The target is an archaeal 8-oxoguanine DNA glycosylase/AP lyase, with the sequence: MKSSKKLNELYSHFQKNKKIIDERLSEFKTKKDDREIFFELCFCILAANTSSKMASRVVEGSKDILIDSTYEELNKKLKELSCRFYNRRTEYIFYARTIPIKFDREYLVKNIKGLGYKESSHFLRNIGYSDYAILDKHILRSLEEFGVIKEIPKSLNKKKYLEIEEKMKLWSKEIKIPMDELDLVLWSRKTGEVLK

The starting binder is a nanobody, with the sequence: QVQLQESGGGLVQPGGSLRLSCAASGDISSIKEVGWYRQAPGHQRELVAVKDDKGNTHYTESVKGRFTISRDNARKMVYLQMNSLKPEDTAVYYCNAQSYRGFPVHTNEGVYWGQGTQVTVSS

Predicted starting complex, target first:
């Protein structure tokens, strides 16, 4: 009974924001060239432990040099943009230029510095792949709130990540909100914004 | 096209020194930055040192003061002088070069790697 009241509130929020959610999903599905894909990769590296808004501003402010600069030029630009952890993030981005990108989550986790399961799932979603859970603190809290998981784990190893993702997929089918929409609905329910 | 070949790896005792060499062939006129990376078993490849075409350098924290990257443009060589070696420096070391117009990762045009040279530091 309590969960159906919360679920009705979730559907109401989804309806209220459906237009902007559909627009965001359409943006993810748009075919991207290699430059745009690398910019999305950089966005996901920068969004780790920071806001999506700050990551977006940093990518936008550095687009002219993200692919095509020296280490010092990139480091100086990230510092000027007030990027948190700019030394480490310069190193991660500079290394990412040297790695062939494959659209496989396990490959990305293994080969791209700064990308764990959450960040790799985020990247794949942002370039148009479906059915990846982006298990950040907001999503995990929502899954606990709706009883999809019993407790938020203290840490997420590979096994636990995949277990929770499967539970979220089953819930997505049960409530008839596809995974990609569900992520945006749950996120915007907490933040008031539909971000990438 | 640029081809890179490393040499100078080997077995060395802790506290010892090695100099790694990287011979470049082909058209290197567009190379903006050269560098050294390393990969230990069970670990991701990591940056060790880079040097740009203006002479600016960057070293990862664990090697600062011990390693020196240098470049000989006339001989088309890149070097890594490694002093005060520690067991944790054990890895395969890779030479890297990047052009002014680095490309998306799918093509990798403008990004060049050597095959690697093993450095082993053990007592």
């Amino acid at each position: 009974m309590k969960s159906s009241k919360k679920l009705n509130e979730l559907y109401s929020h989804f309806q209220k924001n459906k237009k902007i959610i559909d627009e965001r999903l359409s943006e993810f599905k748009t075919k991207k060239d290699d430059r745009e894909i690398f910019f999305e990769l950089c966005f996901c590296i920068l969004a780790a432990n920071t806001s999506s808004k700050m990551a977006s501003r940093v990518v936008e402010g550095s687009k002219d040099i993200l692919i095509d600069s020296t280490y010092e030029e990139l480091n100086k630009k990230l510092k000027e943009l007030s990027c948190r952890f700019y030394n480490r993030r310069t190193e991660y981005i500079f290394y990412a230029r040297t790695i062939p990108i494959k659209f496989d989550r396990e490959y990305l986790v293994k080969n791209i510095k700064g990308l764990g399961y959450k960040e790799s799932s985020h990247f794949l979603r942002n370039i148009g792949y479906s059915d990846y859970a982006i298990l950040d603190k907001h999503i995990l809290r929502s899954l606990e709130e709706f009883g999809v998981i019993k407790e938020i784990p203290k840490s997420l190893n590979k096994k636990k990540y995949l277990e929770i993702e499967e539970k979220m997929k089953l819930w997505s089918k049960e409530i008839k909100i596809p995974m990609d929409e569900l992520d945006l609905v749950l996120w915007s329910r907490k933040t008031g914004e539909v971000l990438k | 096209q640029v081809q890179l070949q490393e040499s100078g790896g080997g077995l060395v005792q802790p506290g010892g020194s090695l100099r790694l060499s990287c011979a470049a062939s082909g058209d290197i006129s567009s190379i903006k930055e050269v560098g050294w990376y390393r990969q230990a078993p069970g670990h991701q490849r990591e940056l060790v040192a880079v040097k740009d075409d203006k002479g600016n350098t960057h070293y990862t924290e664990s090697v600062k003061g011990r390693f020196t990257i240098s470049r000989d443009n006339a001989r088309k060589m890149v070097y890594l002088q490694m002093n005060s070696l520690k067991p944790e420096d054990t890895a395969v070391y890779y030479c890297n070069a990047q052009s002014y117009r680095g490309f998306p990762v799918h093509t990798n045009e403008g990004v060049y790697w050597g095959q690697g040279t093993q450095v082993t530091v053990s007592s």

The site on the target combines helical residues, including Asp34, Ile37, Phe38, Tyr71, Glu91, Phe94 and Tyr95, with loop residues such as Ile67 to Thr70 and Ile99 to Ile101. Numbering runs sequentially along each chain, without an antibody scheme. All structures and shifts in binding come from computational modelling of the interface, and none is measured. Each round alters the parent sequence, meaning the best design so far, and is judged against it. The starting nanobody cannot be placed on the target with confidence.

The first round changes the binder's Asp52 to Glu, in CDR2, and the prediction is a regression from the parent sequence. The side chain keeps its negative charge and grows by one methylene. Neither version has a dependable pose, so the loss cannot be traced to a contact.

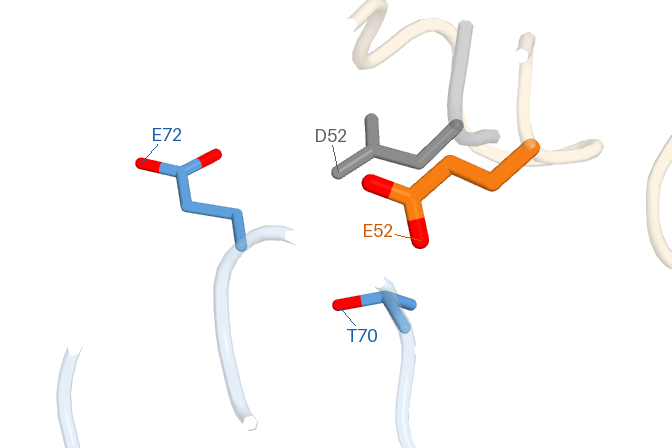
Asp52 to Glu near target Thr70 and Glu72, with the old side chain in gray, the new one in orange and target residues in blue. Throughout, dashed lines are the polar contacts of just the one model drawn; the discussion ignores those that don't recur across predictions.

The second round changes Val50 to Tyr and Asp52 to Leu, for which the model indicates impaired binding. Together these add an aromatic ring to CDR2 and replace a charge with hydrocarbon. The binder's position remains uncertain, and the two effects cannot be separated.

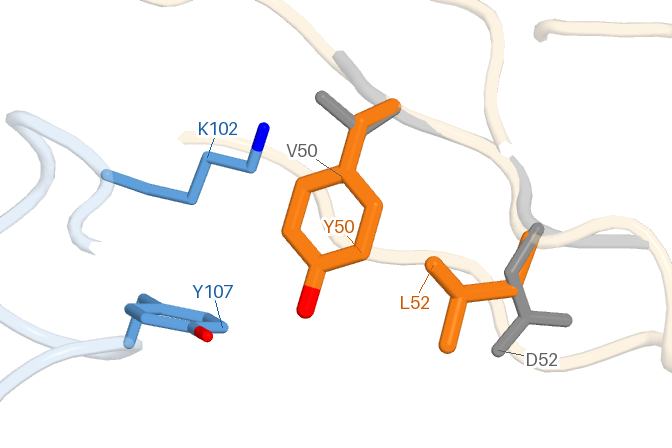
Val50 to Tyr and Asp52 to Leu, with target Lys102 and Tyr107 and the old binder overlaid on the new pose.

In CDR3, Pro104 to Ala is computed to be negative for binding. Alanine frees the backbone from the proline ring and restores an amide hydrogen, but no reliable interface emerges.

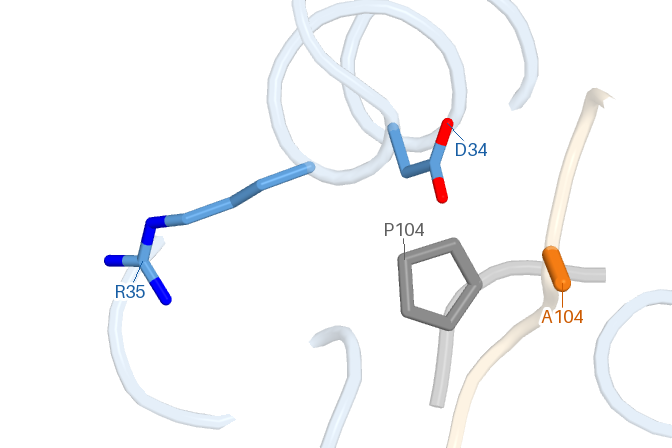
Pro104 to Ala, shown with target Asp34 and Arg35.

The Asn108 to Leu variant, also in CDR3, is predicted to perform worse than the parent sequence. A polar amide gives way to a nonpolar side chain of similar size, with no trustworthy contacts to explain the result.

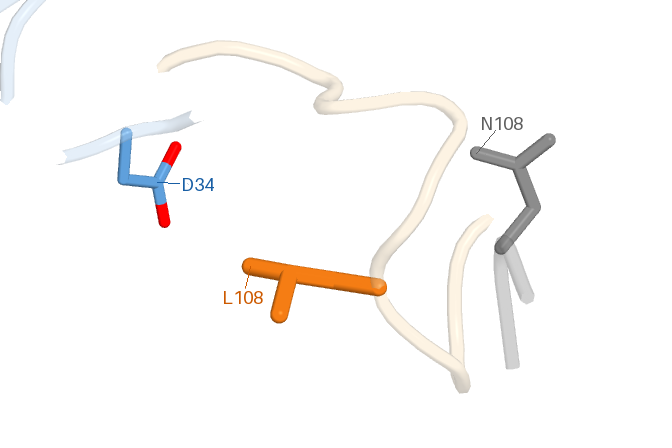
Asn108 to Leu beside target Asp34, with the old binder superposed on the new pose.

Applied alone, Val50 to Phe is expected to disfavor binding. Like the earlier tyrosine, it puts a ring in place of a small branched side chain. Position 50 may have little room, although the unresolved pose leaves this a conjecture.

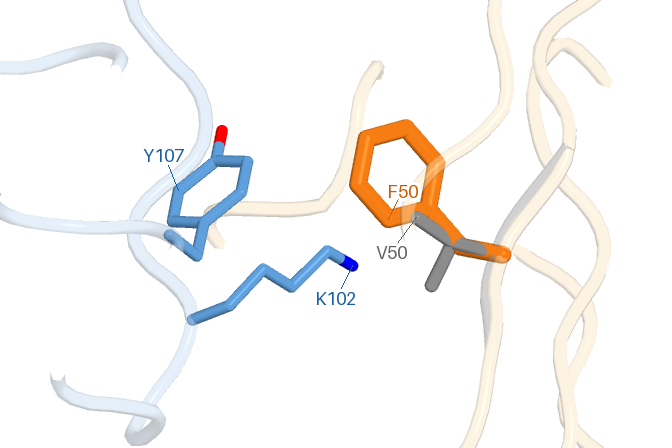
Val50 to Phe with target Lys102 and Tyr107, the old binder overlaid on the new pose.

Asn108 to Gln is modelled as a step back from the parent sequence. It keeps the amide that leucine removed and extends its reach, yet the binder is still not clearly docked.

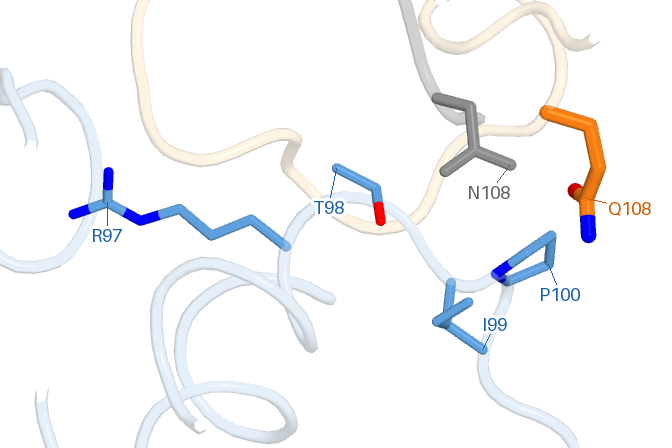
Asn108 to Gln alongside the target stretch from Arg97 to Pro100.

For His58 to Asn, in CDR2, the model gives weaker binding. Asparagine can still form hydrogen bonds but lacks the flat imidazole ring. The structure is too uncertain to show whether that matters.

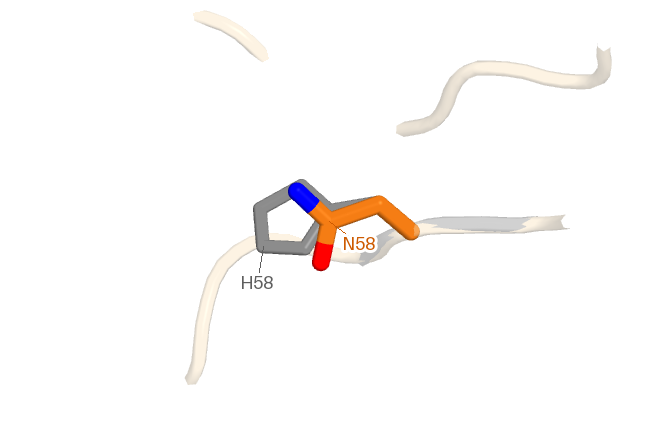
His58 to Asn, with the old binder superposed on the new pose and no target residue near enough to draw.

The next round pairs Val50 to Tyr with Val105 to Trp, and the computed outcome is unfavorable. Large aromatics enter CDR2 and CDR3 together without settling the pose. Every variant with a ring at position 50 has now fallen short, so the tryptophan cannot be judged separately.

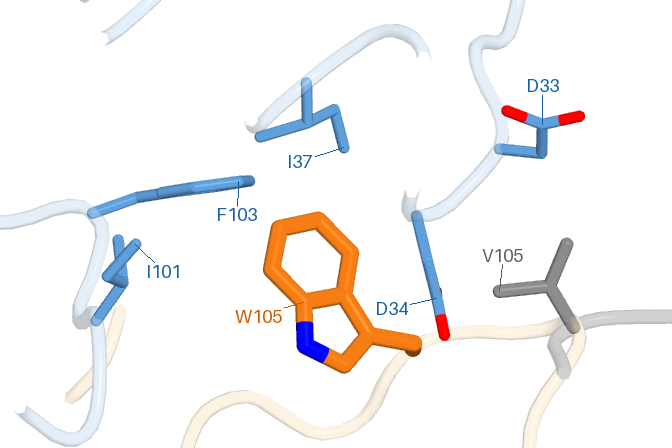
Val105 to Trp among target Asp33, Asp34, Ile37, Ile101 and Phe103, with the old binder overlaid on the new pose.

With His58 changed to Arg, the binder is predicted to fare worse than the parent sequence. A long, positively charged side chain could in principle pair with one of the target's acids, but no dependable arrangement appears.

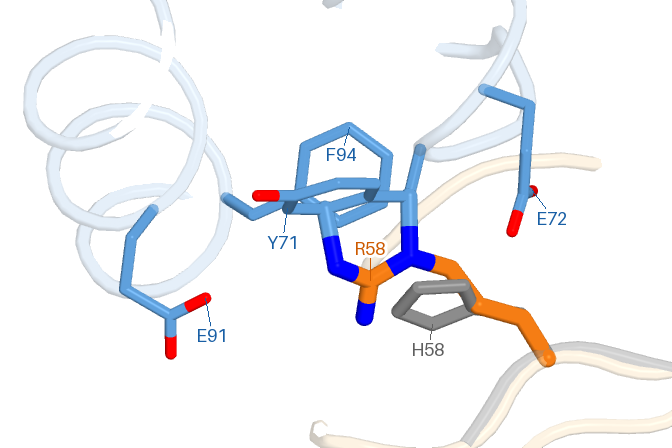
His58 to Arg with target Tyr71, Glu72, Glu91 and Phe94, the old binder superposed on the new pose.

Changing His58 to Ile is expected to work against binding, again without a credible pose. Neutral polar, charged and aliphatic replacements have all lost to histidine, which suggests that its combination of a ring and hydrogen-bonding nitrogens is useful here.

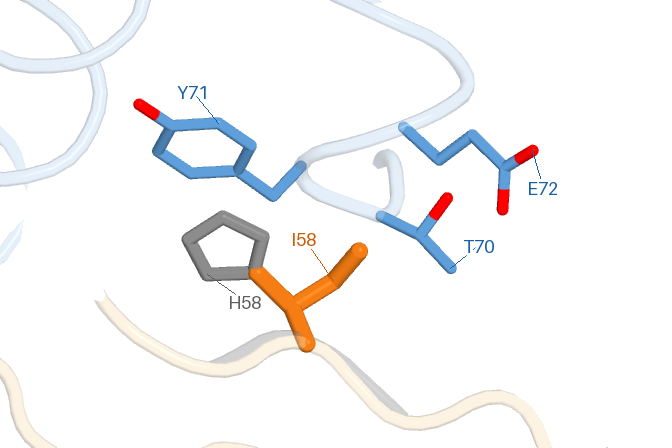
His58 to Ile near target Thr70, Tyr71 and Glu72, with the old binder overlaid on the new pose.

Tyr100 to Phe together with Phe103 to Tyr is a predicted regression. The pair removes a hydroxyl from one of the binder's CDR3 rings and adds one to another. No firm contacts are available to show which change is responsible.

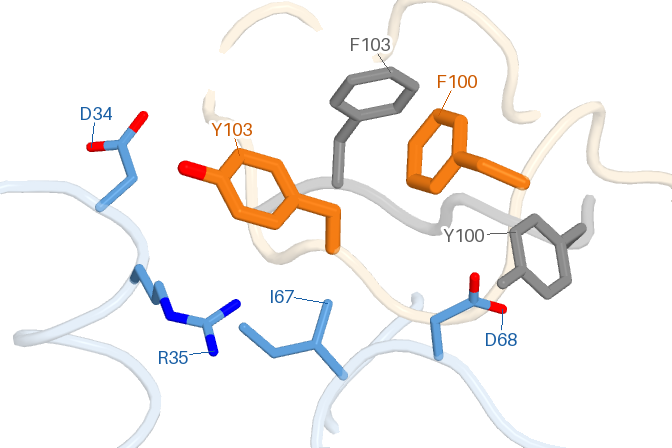
Phe103 to Tyr and Tyr100 to Phe, shown with target Asp34, Arg35, Ile67 and Asp68.

For Pro104 to His, the model indicates greatly improved binding, and this variant becomes the parent sequence. The nanobody now adopts a defined pose, in which His104 only grazes target Asp34. So light a contact does not explain so large a gain. Histidine may instead favor a CDR3 conformation that lets neighboring residues engage the target. Since alanine did not help, removal of the proline is apparently insufficient by itself.

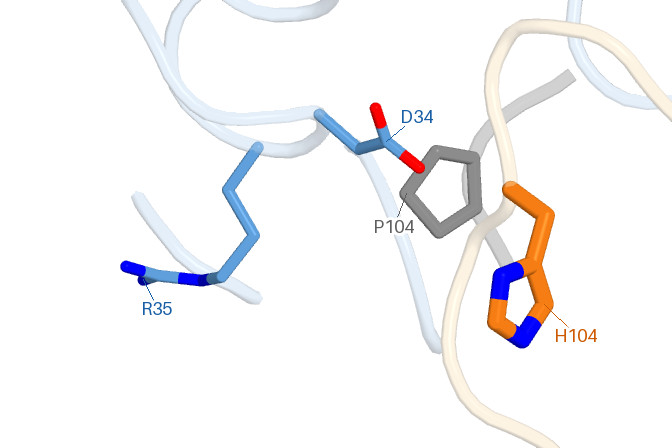
Pro104 to His, shown with target Asp34 and Arg35.

Asp52 to Glu, repeated on this new parent sequence, is computed to be negative for binding. Either acid rests against target Thr70, but the surrounding contacts shift. The binder's Glu33, in CDR1, loses its packing on target Thr70 and Phe94 and its hydrogen bond to the backbone of target Tyr71. The binder's Glu46 also comes close to the like charge of target Glu91.

There are gains as well: binder Arg101 forms a salt bridge with target Asp68, and binder His104 makes a backbone hydrogen bond with target Ile101. A plausible reading is that the longer side chain unsettles the fit around Glu33 by more than these gains repay. Asp52 is retained.

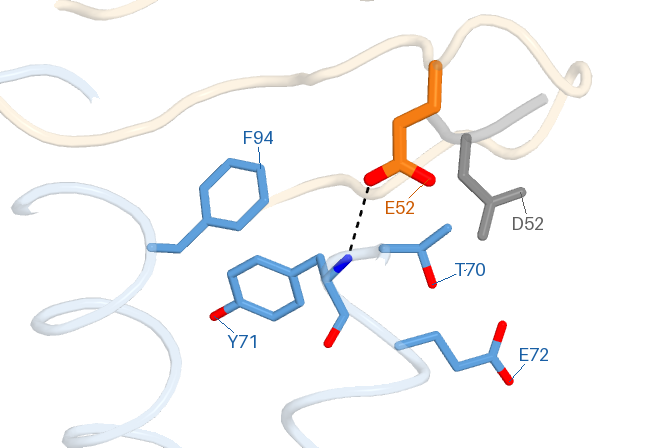
Asp52 to Glu with target Thr70, Tyr71, Glu72 and Phe94.

The His106 to Phe variant, in CDR3, is predicted to perform better than the parent sequence and is carried forward. Histidine only brushed target Pro100, whereas phenylalanine lies against target Asp34, Ile37 and Phe103. The framework's Trp113 also gains contact with target Tyr95. A wholly nonpolar ring probably suits this largely hydrophobic patch because it can be buried without stranding polar nitrogens away from water.

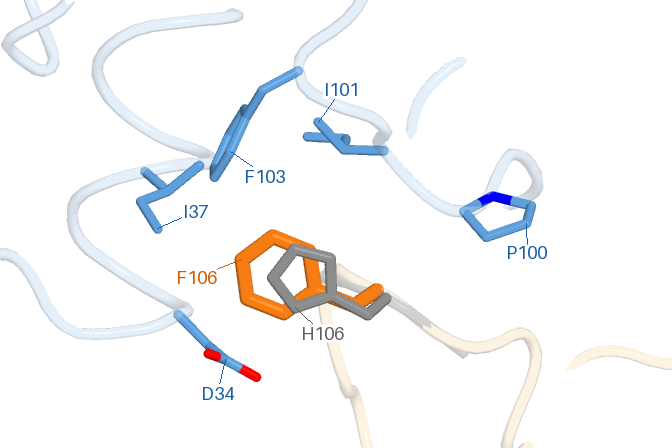
His106 to Phe among target Asp34, Ile37, Pro100, Ile101 and Phe103.

Applied together, Asp53 to Thr and Val105 to Leu are expected to favor binding, and both enter the parent sequence. Position 53, in CDR2, has no lasting contact with the target before or after it loses its charge. At position 105, valine already packed against target Asp34, Ile37 and Ile101. Leucine keeps these contacts and the backbone hydrogen bond with Ile101, and it also reaches target Phe38, though a hydrogen bond from its backbone to Asp34 is lost.

Elsewhere, binder Leu47 meets target Phe94, binder Phe103 exchanges target Arg97 for Asp34, and binder Phe106 leaves target Ile37. Fuller occupation of the hydrophobic patch by leucine is an appealing explanation, but neither change is tested alone, so the credit belongs to the pair.

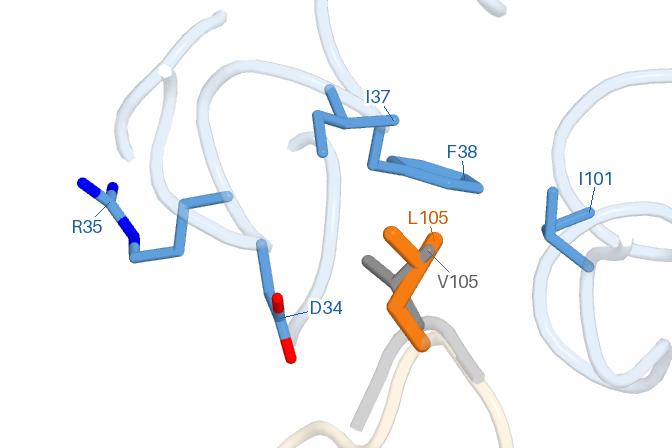
Val105 to Leu with target Asp34, Arg35, Ile37, Phe38 and Ile101.

His104 to Ile combined with Leu105 to Val is modelled as a regression from the parent sequence. His104 has no persistent target contact by this stage, and isoleucine adds only a glancing one with target Ile67. Valine retains target Asp34 and Phe38 and picks up Ile67, but gives up Ile37 and Ile101, including the backbone hydrogen bond.

The binder's Phe103 also loses target Asp34 and Phe38, and its Leu47 loses Phe94. In return, binder Phe106 regains target Ile37 and the backbone of binder Arg101 bonds to Asp68. Valine previously held the Ile101 bond when histidine was its neighbor, so two adjacent beta-branched residues may be distorting the loop, although their effects are not isolated. Neither change is kept.

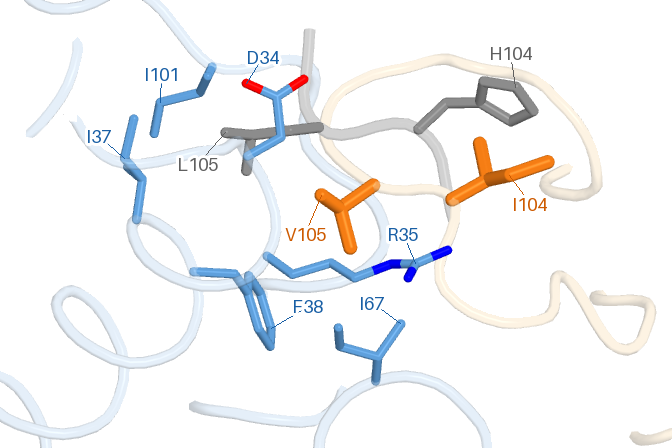
Leu105 to Val and His104 to Ile, with target Asp34, Arg35, Ile37, Phe38, Ile67 and Ile101.

For Asn56 to Asp with Phe103 to Val, the model indicates impaired binding, so the parent sequence stands. In CDR2, Asn56 packed against target Glu72, while aspartate hardly reaches it, as might follow from repulsion between two acids. In CDR3, the phenylalanine ring spanned target Asp34, Arg35, Phe38 and Ile67, and the smaller valine keeps only Arg35.

The binder's Leu47 and His58 lose their packing on target Phe94 and Glu91 respectively, and its Gln44 loses a hydrogen bond to the backbone of Val109. New hydrogen bonds to target Lys113 and Asp68, and renewed contact with Ile37, apparently do not compensate. Either change could account for the decline.

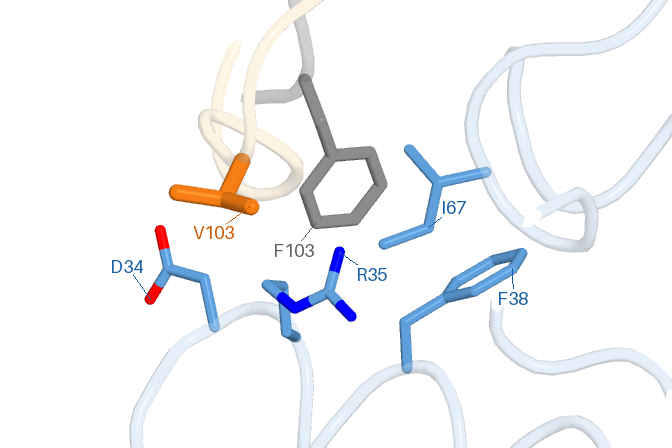
Phe103 to Val with target Asp34, Arg35, Phe38 and Ile67.

The best design overall carries Asp53 to Thr, Pro104 to His, Val105 to Leu and His106 to Phe. It has a confidently modelled interface and is predicted to bind far better than the starting nanobody.

Its sequence is: QVQLQESGGGLVQPGGSLRLSCAASGDISSIKEVGWYRQAPGHQRELVAVKDTKGNTHYTESVKGRFTISRDNARKMVYLQMNSLKPEDTAVYYCNAQSYRGFHLFTNEGVYWGQGTQVTVSS

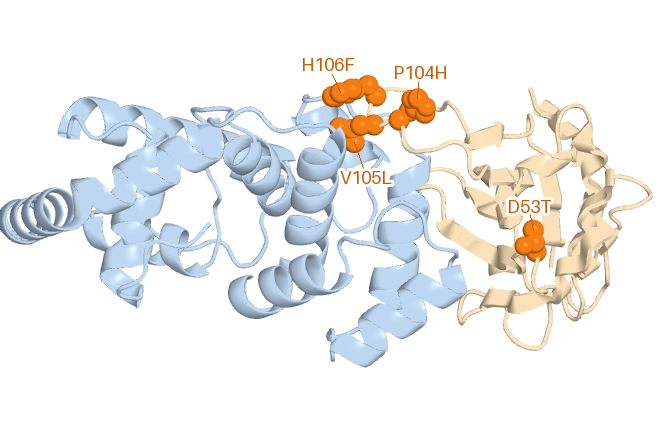
The final complex, with the target in pale blue, the binder in pale orange and the side chains that differ from the start as orange spheres.

Against this target, the predictions favor a CDR3 that presents nonpolar side chains to the patch around target Asp34, Ile37, Phe38 and Ile101. The binder's Phe103, Leu105 and Phe106 supply that surface, and the backbone at position 105 bonds to the target's. Histidine is preferred at position 104, perhaps for the shape it gives the loop.

A second contact area centers on target Tyr71, Phe94 and Tyr95. The binder's Glu33, Leu47 and Val50 pack against the first two, and its framework residues Tyr37, Arg45 and Trp113 against the third. Hydrogen bonds complete the fit, from binder Glu33 to the backbone of target Tyr71, from His58 to Tyr71 and Glu91, and from Thr60 to Glu91.

The predictions favor keeping the short acid at position 52. More tentatively, because the variants lacked a reliable pose, they argue against rings at position 50 and against replacing His58 or Asn108. On the evidence of paired changes, they also discourage smaller side chains at positions 103 and 105, and an acid at position 56 facing target Glu72.